Nanobody substitutions against a Thermus DUF5615 domain-containing protein

The target is a DUF5615 domain-containing protein from Thermus, or possibly one domain of it.

Target sequence: MKILVDMNLSPRWPKVLREAGHEAIWWKEVGAINAPDQALFAWAKEHGYIVLTADLDFPHLLALTGENGPSVLLLRLAYPEPPEATPWVLAALTTHKETLEKGAIAVIGPEKTRLRLLPLR

Starting nanobody (VHH), numbered sequentially along the chain: QVQLVESGGALVQPGGSLRLSCAASGFVSSILFVRWYRQAPGKEREWVAGIEISQGSTSYEDSVEGRFTISRDDARNTVYLQMNSLKPEDTAVYYCAALAIDEDGDIYQYWGQGTQVTVSS

This is the structural model for those sequences.
Amino acid sequence: MKILVDMNLSPRWPKVLREAGHEAIWWKEVGAINAPDQALFAWAKEHGYIVLTADLDFPHLLALTGENGPSVLLLRLAYPEPPEATPWVLAALTTHKETLEKGAIAVIGPEKTRLRLLPLR
Amino acid sequence: QVQLVESGGALVQPGGSLRLSCAASGFVSSILFVRWYRQAPGKEREWVAGIEISQGSTSYEDSVEGRFTISRDDARNTVYLQMNSLKPEDTAVYYCAALAIDEDGDIYQYWGQGTQVTVSS
């Protein structure tokens, strides 16, 4: 799957996701490091990327705009870094592949992963 | 749905070896990852090692890599942690955890009760 990693997360995320067979990119590879969240979001939707983040601003943008994408993987784990967090993200990408391709928010942790279909109501 | 029982914790001398077992029961076909954590008195619980059940891929925390080996026995639904070259710093309660899918498609992490490992002269 195509994954855009928010720069607020560990820089190890793109590498571990690529090793698992995903197309993962770091936001600064394609945009300005000080770009507003809306620019990152619009870029991800335009290019068909899922956003990996711990920032609640992305779910809030989806709620405010009523859009059906991009899909978001929202990390809500105590330790959101590889390698500890890696199984959670890989499991979500595998288990919910079709739903994430159609538009969803996957809230990962603290004890389970939950899906919310897009658009939000 | 998934129950985990750890065993094998003991008192050992520095430099010694010990094998921990994590026996899974219940809906074991749903397990995607098995992980070991440990918690020393007065410290936060830390991730130690993990194994992806389908492919057998393993990962280790830096301080145990080369000394600890995680493996599995599919016939017994059991995951092992072989601990070699034990140090006093390895003294902790060791917990097994499983990341699994329930029948509703939710991803959960299940925990065992813990087993005490003490490395001391």
């Amino acid at each position: 799957m195509k994954i855009l990693v928010d720069m607020n997360l560990s820089p190890r995320w793109p590498k571990v996701l690529r090793e698992a067979g995903h197309e993962a990119i770091w936001w600064k590879e394609v945009g300005a490091i000080n770009a507003p969240d809306q620019a990152l979001f619009a870029w991800a939707k335009e290019h068909g990327y899922i956003v990996l983040t711990a920032d609640l601003d992305f779910p809030h943008l989806l709620a405010l705009t009523g859009e059906n994408g991009p899909s978001v993987l929202l990390l809500r784990l105590a330790y959101p870094e590889p390698p500890e967090a890696t199984p959670w993200v890989l499991a979500a990408l595998t288990t919910h592949k079709e739903t994430l391709e159609k538009g969803a928010i996957a809230v990962i942790g603290p004890e389970k992963t939950r899906l919310r279909l897009l658009p939000l109501r | 749905q998934v129950q985990l029982v750890e065993s094998g914790g003991a008192l050992v001398q520095p430099g010694g070896s010990l094998r921990l077992s994590c026996a899974a029961s219940g809906f074991v076909s749903s397990i995607l990852f098995v992980r070991w954590y440990r918690q020393a008195p007065g410290k936060e619980r830390e991730w130690v090692a993990g194994i992806e059940i389908s492919q057998g891929s393993t990962s280790y925390e830096d301080s145990v890599e080369g000394r600890f080996t995680i493996s599995r026995d599919d016939a017994r639904n059991t995951v092992y942690l072989q601990m070699n070259s034990l140090k006093p710093e390895d003294t902790a309660v060791y917990y097994c955890a499983a990341l699994a899918i329930d029948e509703d498609g939710d991803i959960y992490q299940y925990w065992g009760q813990g087993t005490q490992v003490t490395v001391s002269s």

All structures and outcomes here are computed rather than measured, with each substitution judged by how a structure prediction model scores the interface.

The first mutant, p.Leu32Ile in the binder's CDR1, scores below the starting design. Leu32 only grazes Ala91 and Thr95 on a target helix. With isoleucine the model cannot place the binder confidently, so there are no reliable new contacts to compare. Moving the branch closer to the backbone may disturb the loop, but that is an inference. The starting sequence remains the working design.

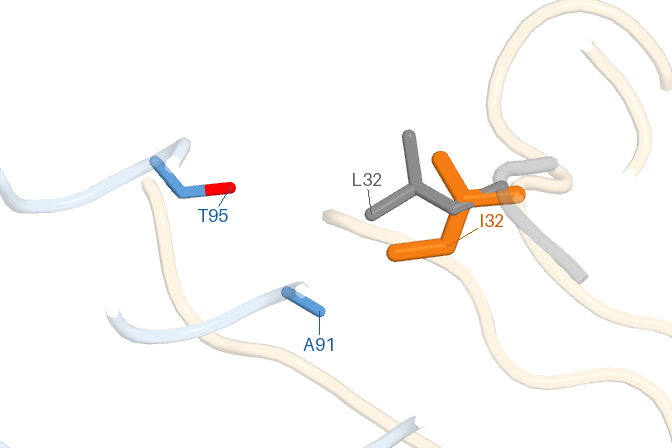
The p.Leu32Ile substitution beside target Ala91 and Thr95, with the old side chain in gray, the new one in orange and target residues in blue. Only one of the repeated predictions is pictured each time, with dashes for its possible hydrogen bonds; the description keeps to bonds found in a majority of the models.

With p.Leu99Phe in CDR3, predicted affinity decreases. Binder Leu99 rests against target Pro87 and Trp88, whose rings offer a good nonpolar surface for an aliphatic side chain. Phenylalanine is also hydrophobic, yet the mutant has no dependable binding geometry. Its larger, rigid ring may not fit the space available, and leucine stays.

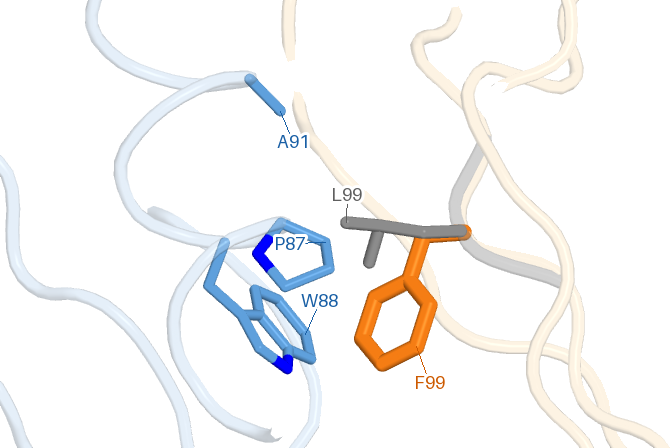
The p.Leu99Phe mutant laid onto the earlier design's pose, with target Pro87, Trp88 and Ala91.

The CDR3 mutant p.Gly105Ser is inferior by the score. Binder Gly105 lies at the fringe of the interface, just brushing target Thr95 and His96, and the serine version is not docked with any confidence. Such faint contacts do not explain the loss. The working design keeps glycine.

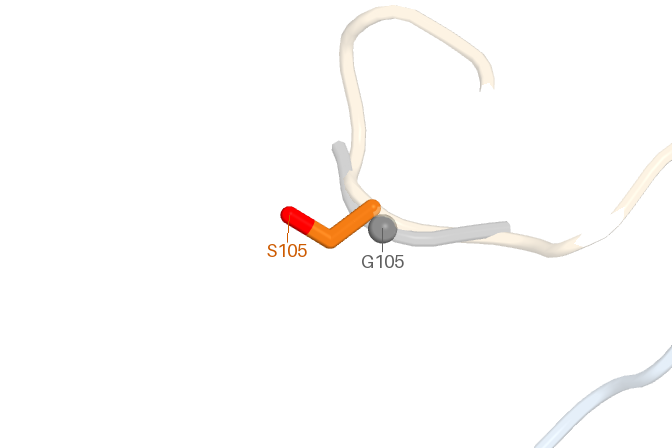
The p.Gly105Ser substitution, with no target residue near enough to be drawn.

Combining two CDR3 substitutions, p.Ile101Met/p.Ile107Val scores below the working design. Binder Ile101 leans on target Thr95. Binder Ile107 nestles among target Trp88, Ala91, Ala92, Thr95 and Thr113, and its backbone hydrogen bonds to that of Thr113, so it engages both the helix and a strand. The mutant's placement is uncertain. Valine, one carbon smaller, might underfill that site, but its effect cannot be separated from the methionine's. Neither is kept.

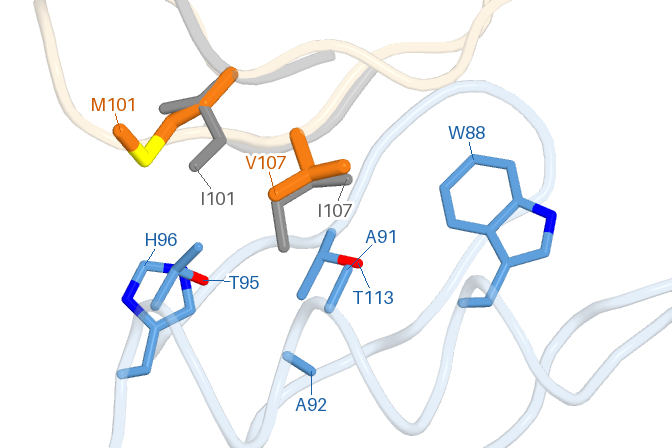
The p.Ile101Met/p.Ile107Val pair with target Trp88, Ala91, Ala92, Thr95, His96 and Thr113.

Predicted affinity decreases for p.Gln109Val, toward the end of CDR3. Binder Gln109 lies against target Trp88 and shares a backbone hydrogen bond with target Glu111. Valine could in principle keep that bond, but its short side chain may not cover the tryptophan as well. No trustworthy complex emerges to check this, and the substitution is dropped.

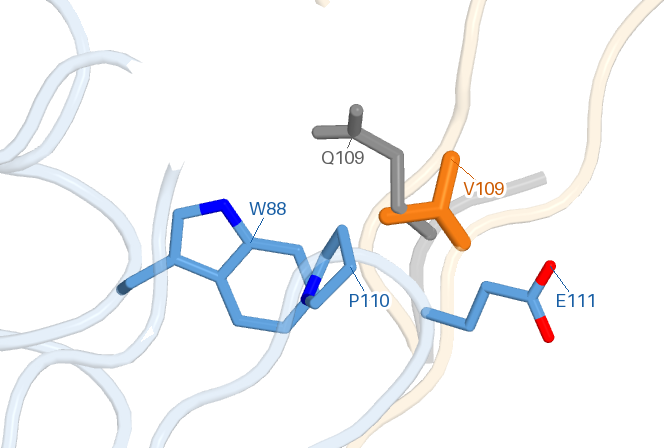
The p.Gln109Val substitution near target Trp88, Pro110 and Glu111.

At the same position, p.Gln109Ile is also inferior to the working design by the score. The extra carbon does not bring back a reliable pose, so nothing shows that glutamine's contacts with target Trp88 and Glu111 survive. Valine and isoleucine both branch at the beta carbon and lack a polar tip, which suggests that a longer, flexible, polar side chain suits this spot. Gln109 stays.

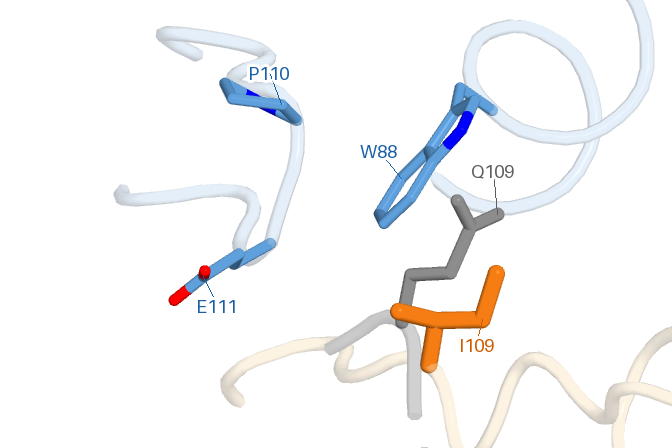
The p.Gln109Ile substitution near target Trp88, Pro110 and Glu111.

The mutant p.Asp106Glu, in CDR3, scores above the working design. Binder Asp106 forms a salt bridge with Lys112 on a target strand, and Glu106 forms one too. Since charge and partner are unchanged, the gain plausibly comes from the extra methylene, which could let the carboxylate reach the lysine with less strain. Glu106 joins the working design.

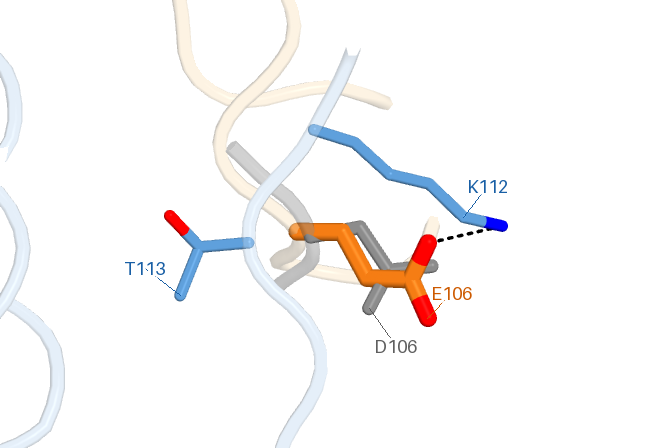
The p.Asp106Glu substitution with target Lys112 and Thr113.

With p.Tyr108Val, two residues along, predicted affinity increases sharply. Binder Tyr108 presses against target Lys112, whereas Val108 only skims target Glu111 and Lys112. Direct contact actually lessens, so it does not account for the gain. Removing the bulky ring may let this stretch of CDR3 settle more comfortably, since binder Ile107 and Gln109 on either side both bond to the target's backbone. Val108 is carried forward.

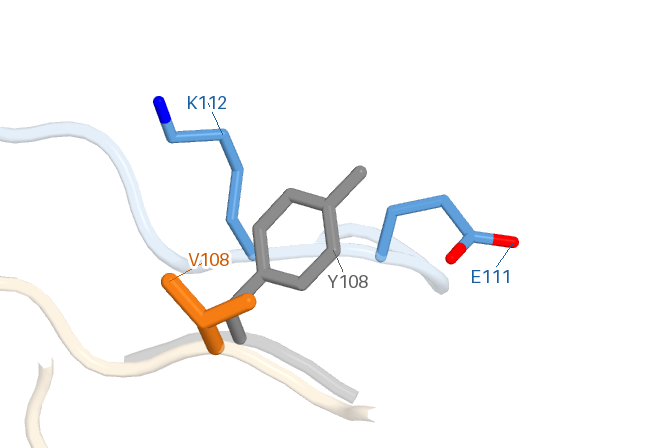
The p.Tyr108Val substitution with target Glu111 and Lys112.

The double mutant p.Leu32Met/p.Ile101Leu, spanning CDR1 and CDR3, is superior by the score. Where binder Leu32 hardly reached the helix, Met32 packs against target Ala91, while Leu101 makes lighter contact with target Thr95 than isoleucine did. Elsewhere, binder Phe33 picks up target Leu90, and binder Glu106 adds packing against target Lys112. Binder Tyr37 also regains the hydrogen bond to target Glu84 seen in the starting model. The unbranched methionine may help CDR1 seat itself, but neither substitution is tested alone, so the credit belongs to the pair. Both enter the working design.

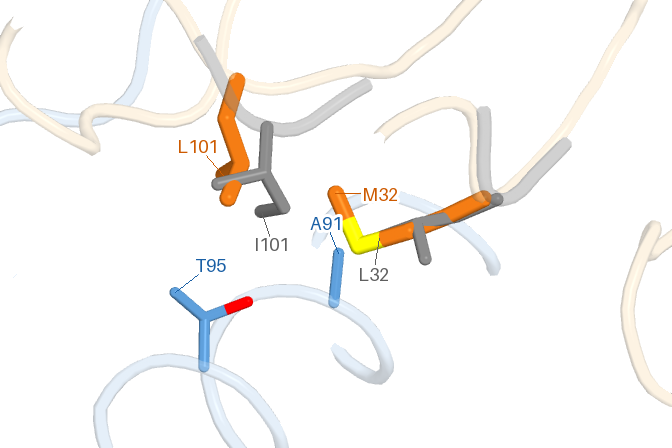
The p.Leu32Met/p.Ile101Leu pair with target Ala91 and Thr95.

In CDR1, p.Phe33Lys scores far below the working design. Binder Phe33 covers target Pro87 and Leu90, and with lysine the model finds no convincing arrangement of the two chains. A likely reason is that a long, positively charged side chain is poorly accommodated against this nonpolar patch. Phe33 is retained.

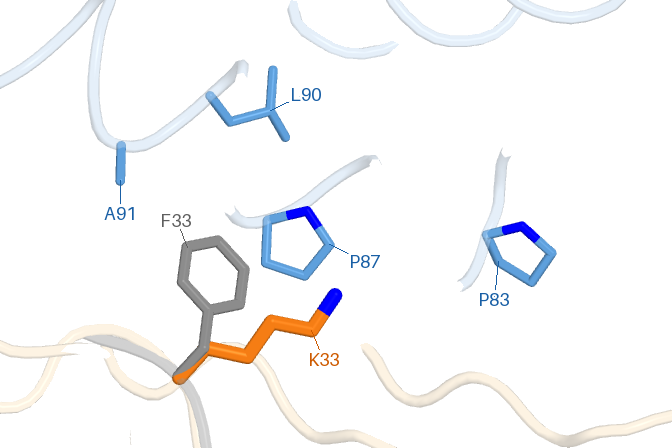
The p.Phe33Lys mutant laid onto the earlier design's pose, with target Pro83, Pro87, Leu90 and Ala91.

For p.Leu99Tyr in CDR3, predicted affinity decreases steeply. Leucine's fit against target Pro87 and Trp88 gives way to a complex too uncertain to interpret. Both aromatic replacements at this position have now lost ground, consistent with limited room, and tyrosine may also pay for burying its hydroxyl. They were made in different backgrounds, however, so the sizes of the two losses are not directly comparable. Leu99 stays.

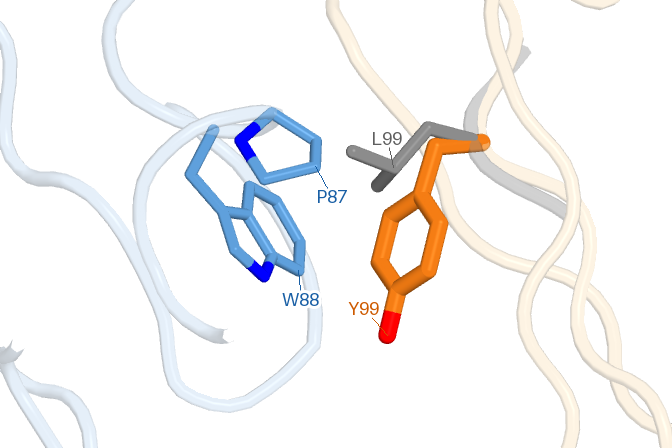
The p.Leu99Tyr mutant laid onto the earlier design's pose, with target Pro87 and Trp88.

The adjacent CDR3 substitutions p.Gly105Asp/p.Glu106Lys give a mutant that is inferior by the score. Binder Asp105 remains peripheral, brushing target His96 much as glycine did. Lys106 loses both the salt bridge and the packing that glutamate had with target Lys112, and is left with a glancing contact to target Thr113. Putting a positive charge near the target's lysine is the natural suspect, although the aspartate could contribute. The pair is discarded.

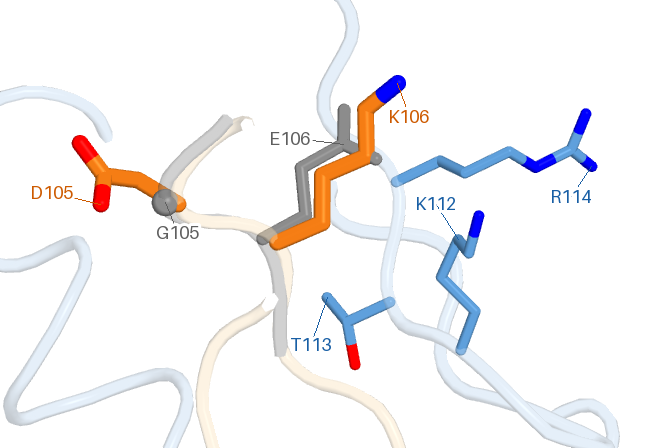
The p.Gly105Asp/p.Glu106Lys pair with target Lys112, Thr113 and Arg114.

With p.Phe33Asp/p.Leu101His, in CDR1 and CDR3, predicted affinity is essentially unchanged. Binder Asp33 still meets target Pro87 but gives up Leu90, while His101 turns a marginal contact with target Thr95 into a hydrogen bond. Binder Tyr37 and Ser59 gain packing against target Glu84 and Pro83, respectively. These gains may offset the missing ring, though the two substitutions cannot be judged separately. At least alongside His101, position 33 need not be aromatic or even uncharged, so the lysine result may reflect length or the sign of the charge. The working design stays as it is.

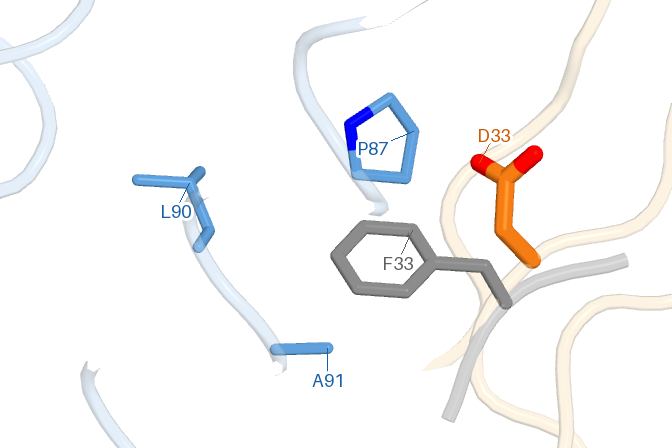
The p.Phe33Asp substitution with target Pro87, Leu90 and Ala91.

The CDR3 mutant p.Val108Ala scores about level with the working design. In the current background, binder Val108 sits against target Lys112, whereas alanine only just reaches target Glu111 and Lys112. That packing seems dispensable, which supports the idea that the earlier gain came from removing tyrosine more than from anything particular to valine. Val108 is kept.

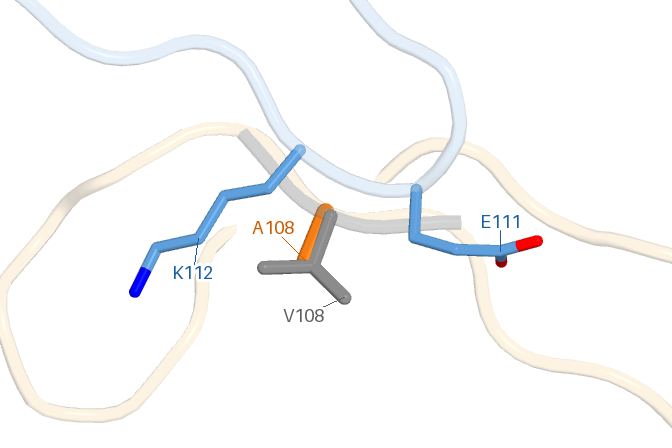
The p.Val108Ala substitution with target Glu111 and Lys112.

By the score, p.Gly105Thr in CDR3 is comparable to the working design. Like glycine, binder Thr105 has only passing contact with target Thr95 and His96. Its tolerance argues against a strict need for glycine, despite the earlier loss with serine. The surrounding sequence has changed since then, but the contacts do not explain the difference. Gly105 remains.

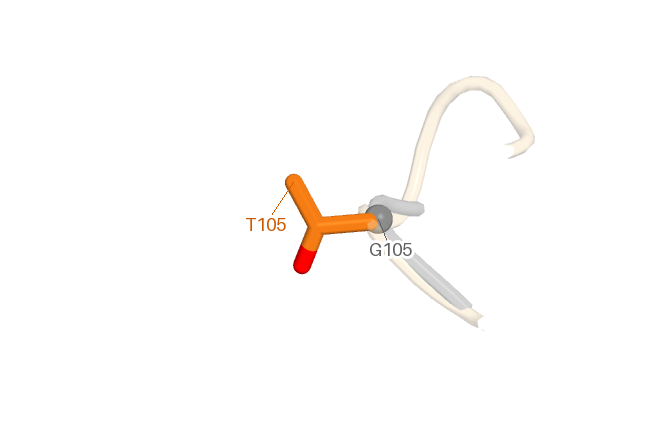
The p.Gly105Thr substitution, with no target residue near enough to be drawn.

The best design overall is p.Leu32Met/p.Ile101Leu/p.Asp106Glu/p.Tyr108Val, which scores far above the start and has a confidently predicted interface.

Its sequence: QVQLVESGGALVQPGGSLRLSCAASGFVSSIMFVRWYRQAPGKEREWVAGIEISQGSTSYEDSVEGRFTISRDDARNTVYLQMNSLKPEDTAVYYCAALALDEDGEIVQYWGQGTQVTVSS

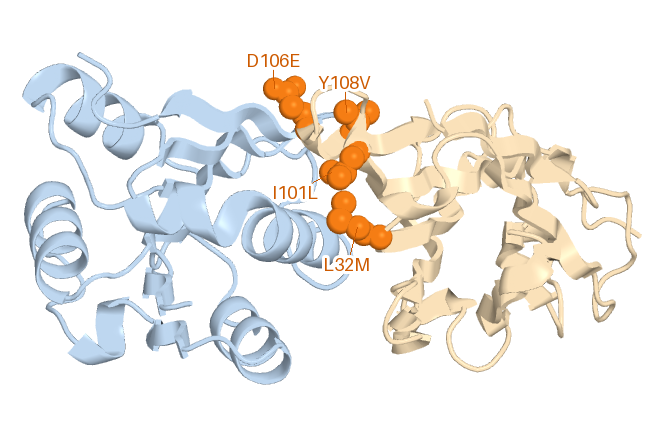
The whole final complex, with the target in pale blue, the binder in pale orange and the side chains that differ from the start as orange spheres.

Taken together, the predictions favor a binder that covers the target's helical surface from Pro87 to Thr95 with nonpolar side chains of suitable shape. Binder position 99 prefers leucine to an aromatic ring against target Pro87 and Trp88, and binder Ile107 spans the helix and the neighboring strand. Binder Met32 and Leu101 are favored as a pair. Phe33 suits target Pro87 and Leu90, although Asp33 together with His101 does about as well.

Along target Glu111 to Thr113, the predictions favor backbone pairing through binder Ile107 and Gln109, with a small residue such as valine or alanine between them. Target Lys112 is met by acidic side chains: glutamate is preferred to aspartate at binder position 106, and binder Asp102 also forms a salt bridge with it in the final model. Around this core, binder Arg35 hydrogen bonds to the backbone of target Glu84. From the framework, Tyr37, Glu44 and Trp111 hydrogen bond to target Glu84, Tyr79 and Glu111, respectively, and Trp47 lies on target Pro83 and Glu84. These surrounding positions were not varied, so their importance is untested.

On the binder, the predictions argue against aromatic rings at 99, tyrosine at 108, valine or isoleucine at 109, isoleucine at 32 and lysine at 33. Lysine at 106 and valine at 107 are suspect too, though each appears only in a double mutant. Position 105 hardly engages the target, and nothing tried there improves on glycine.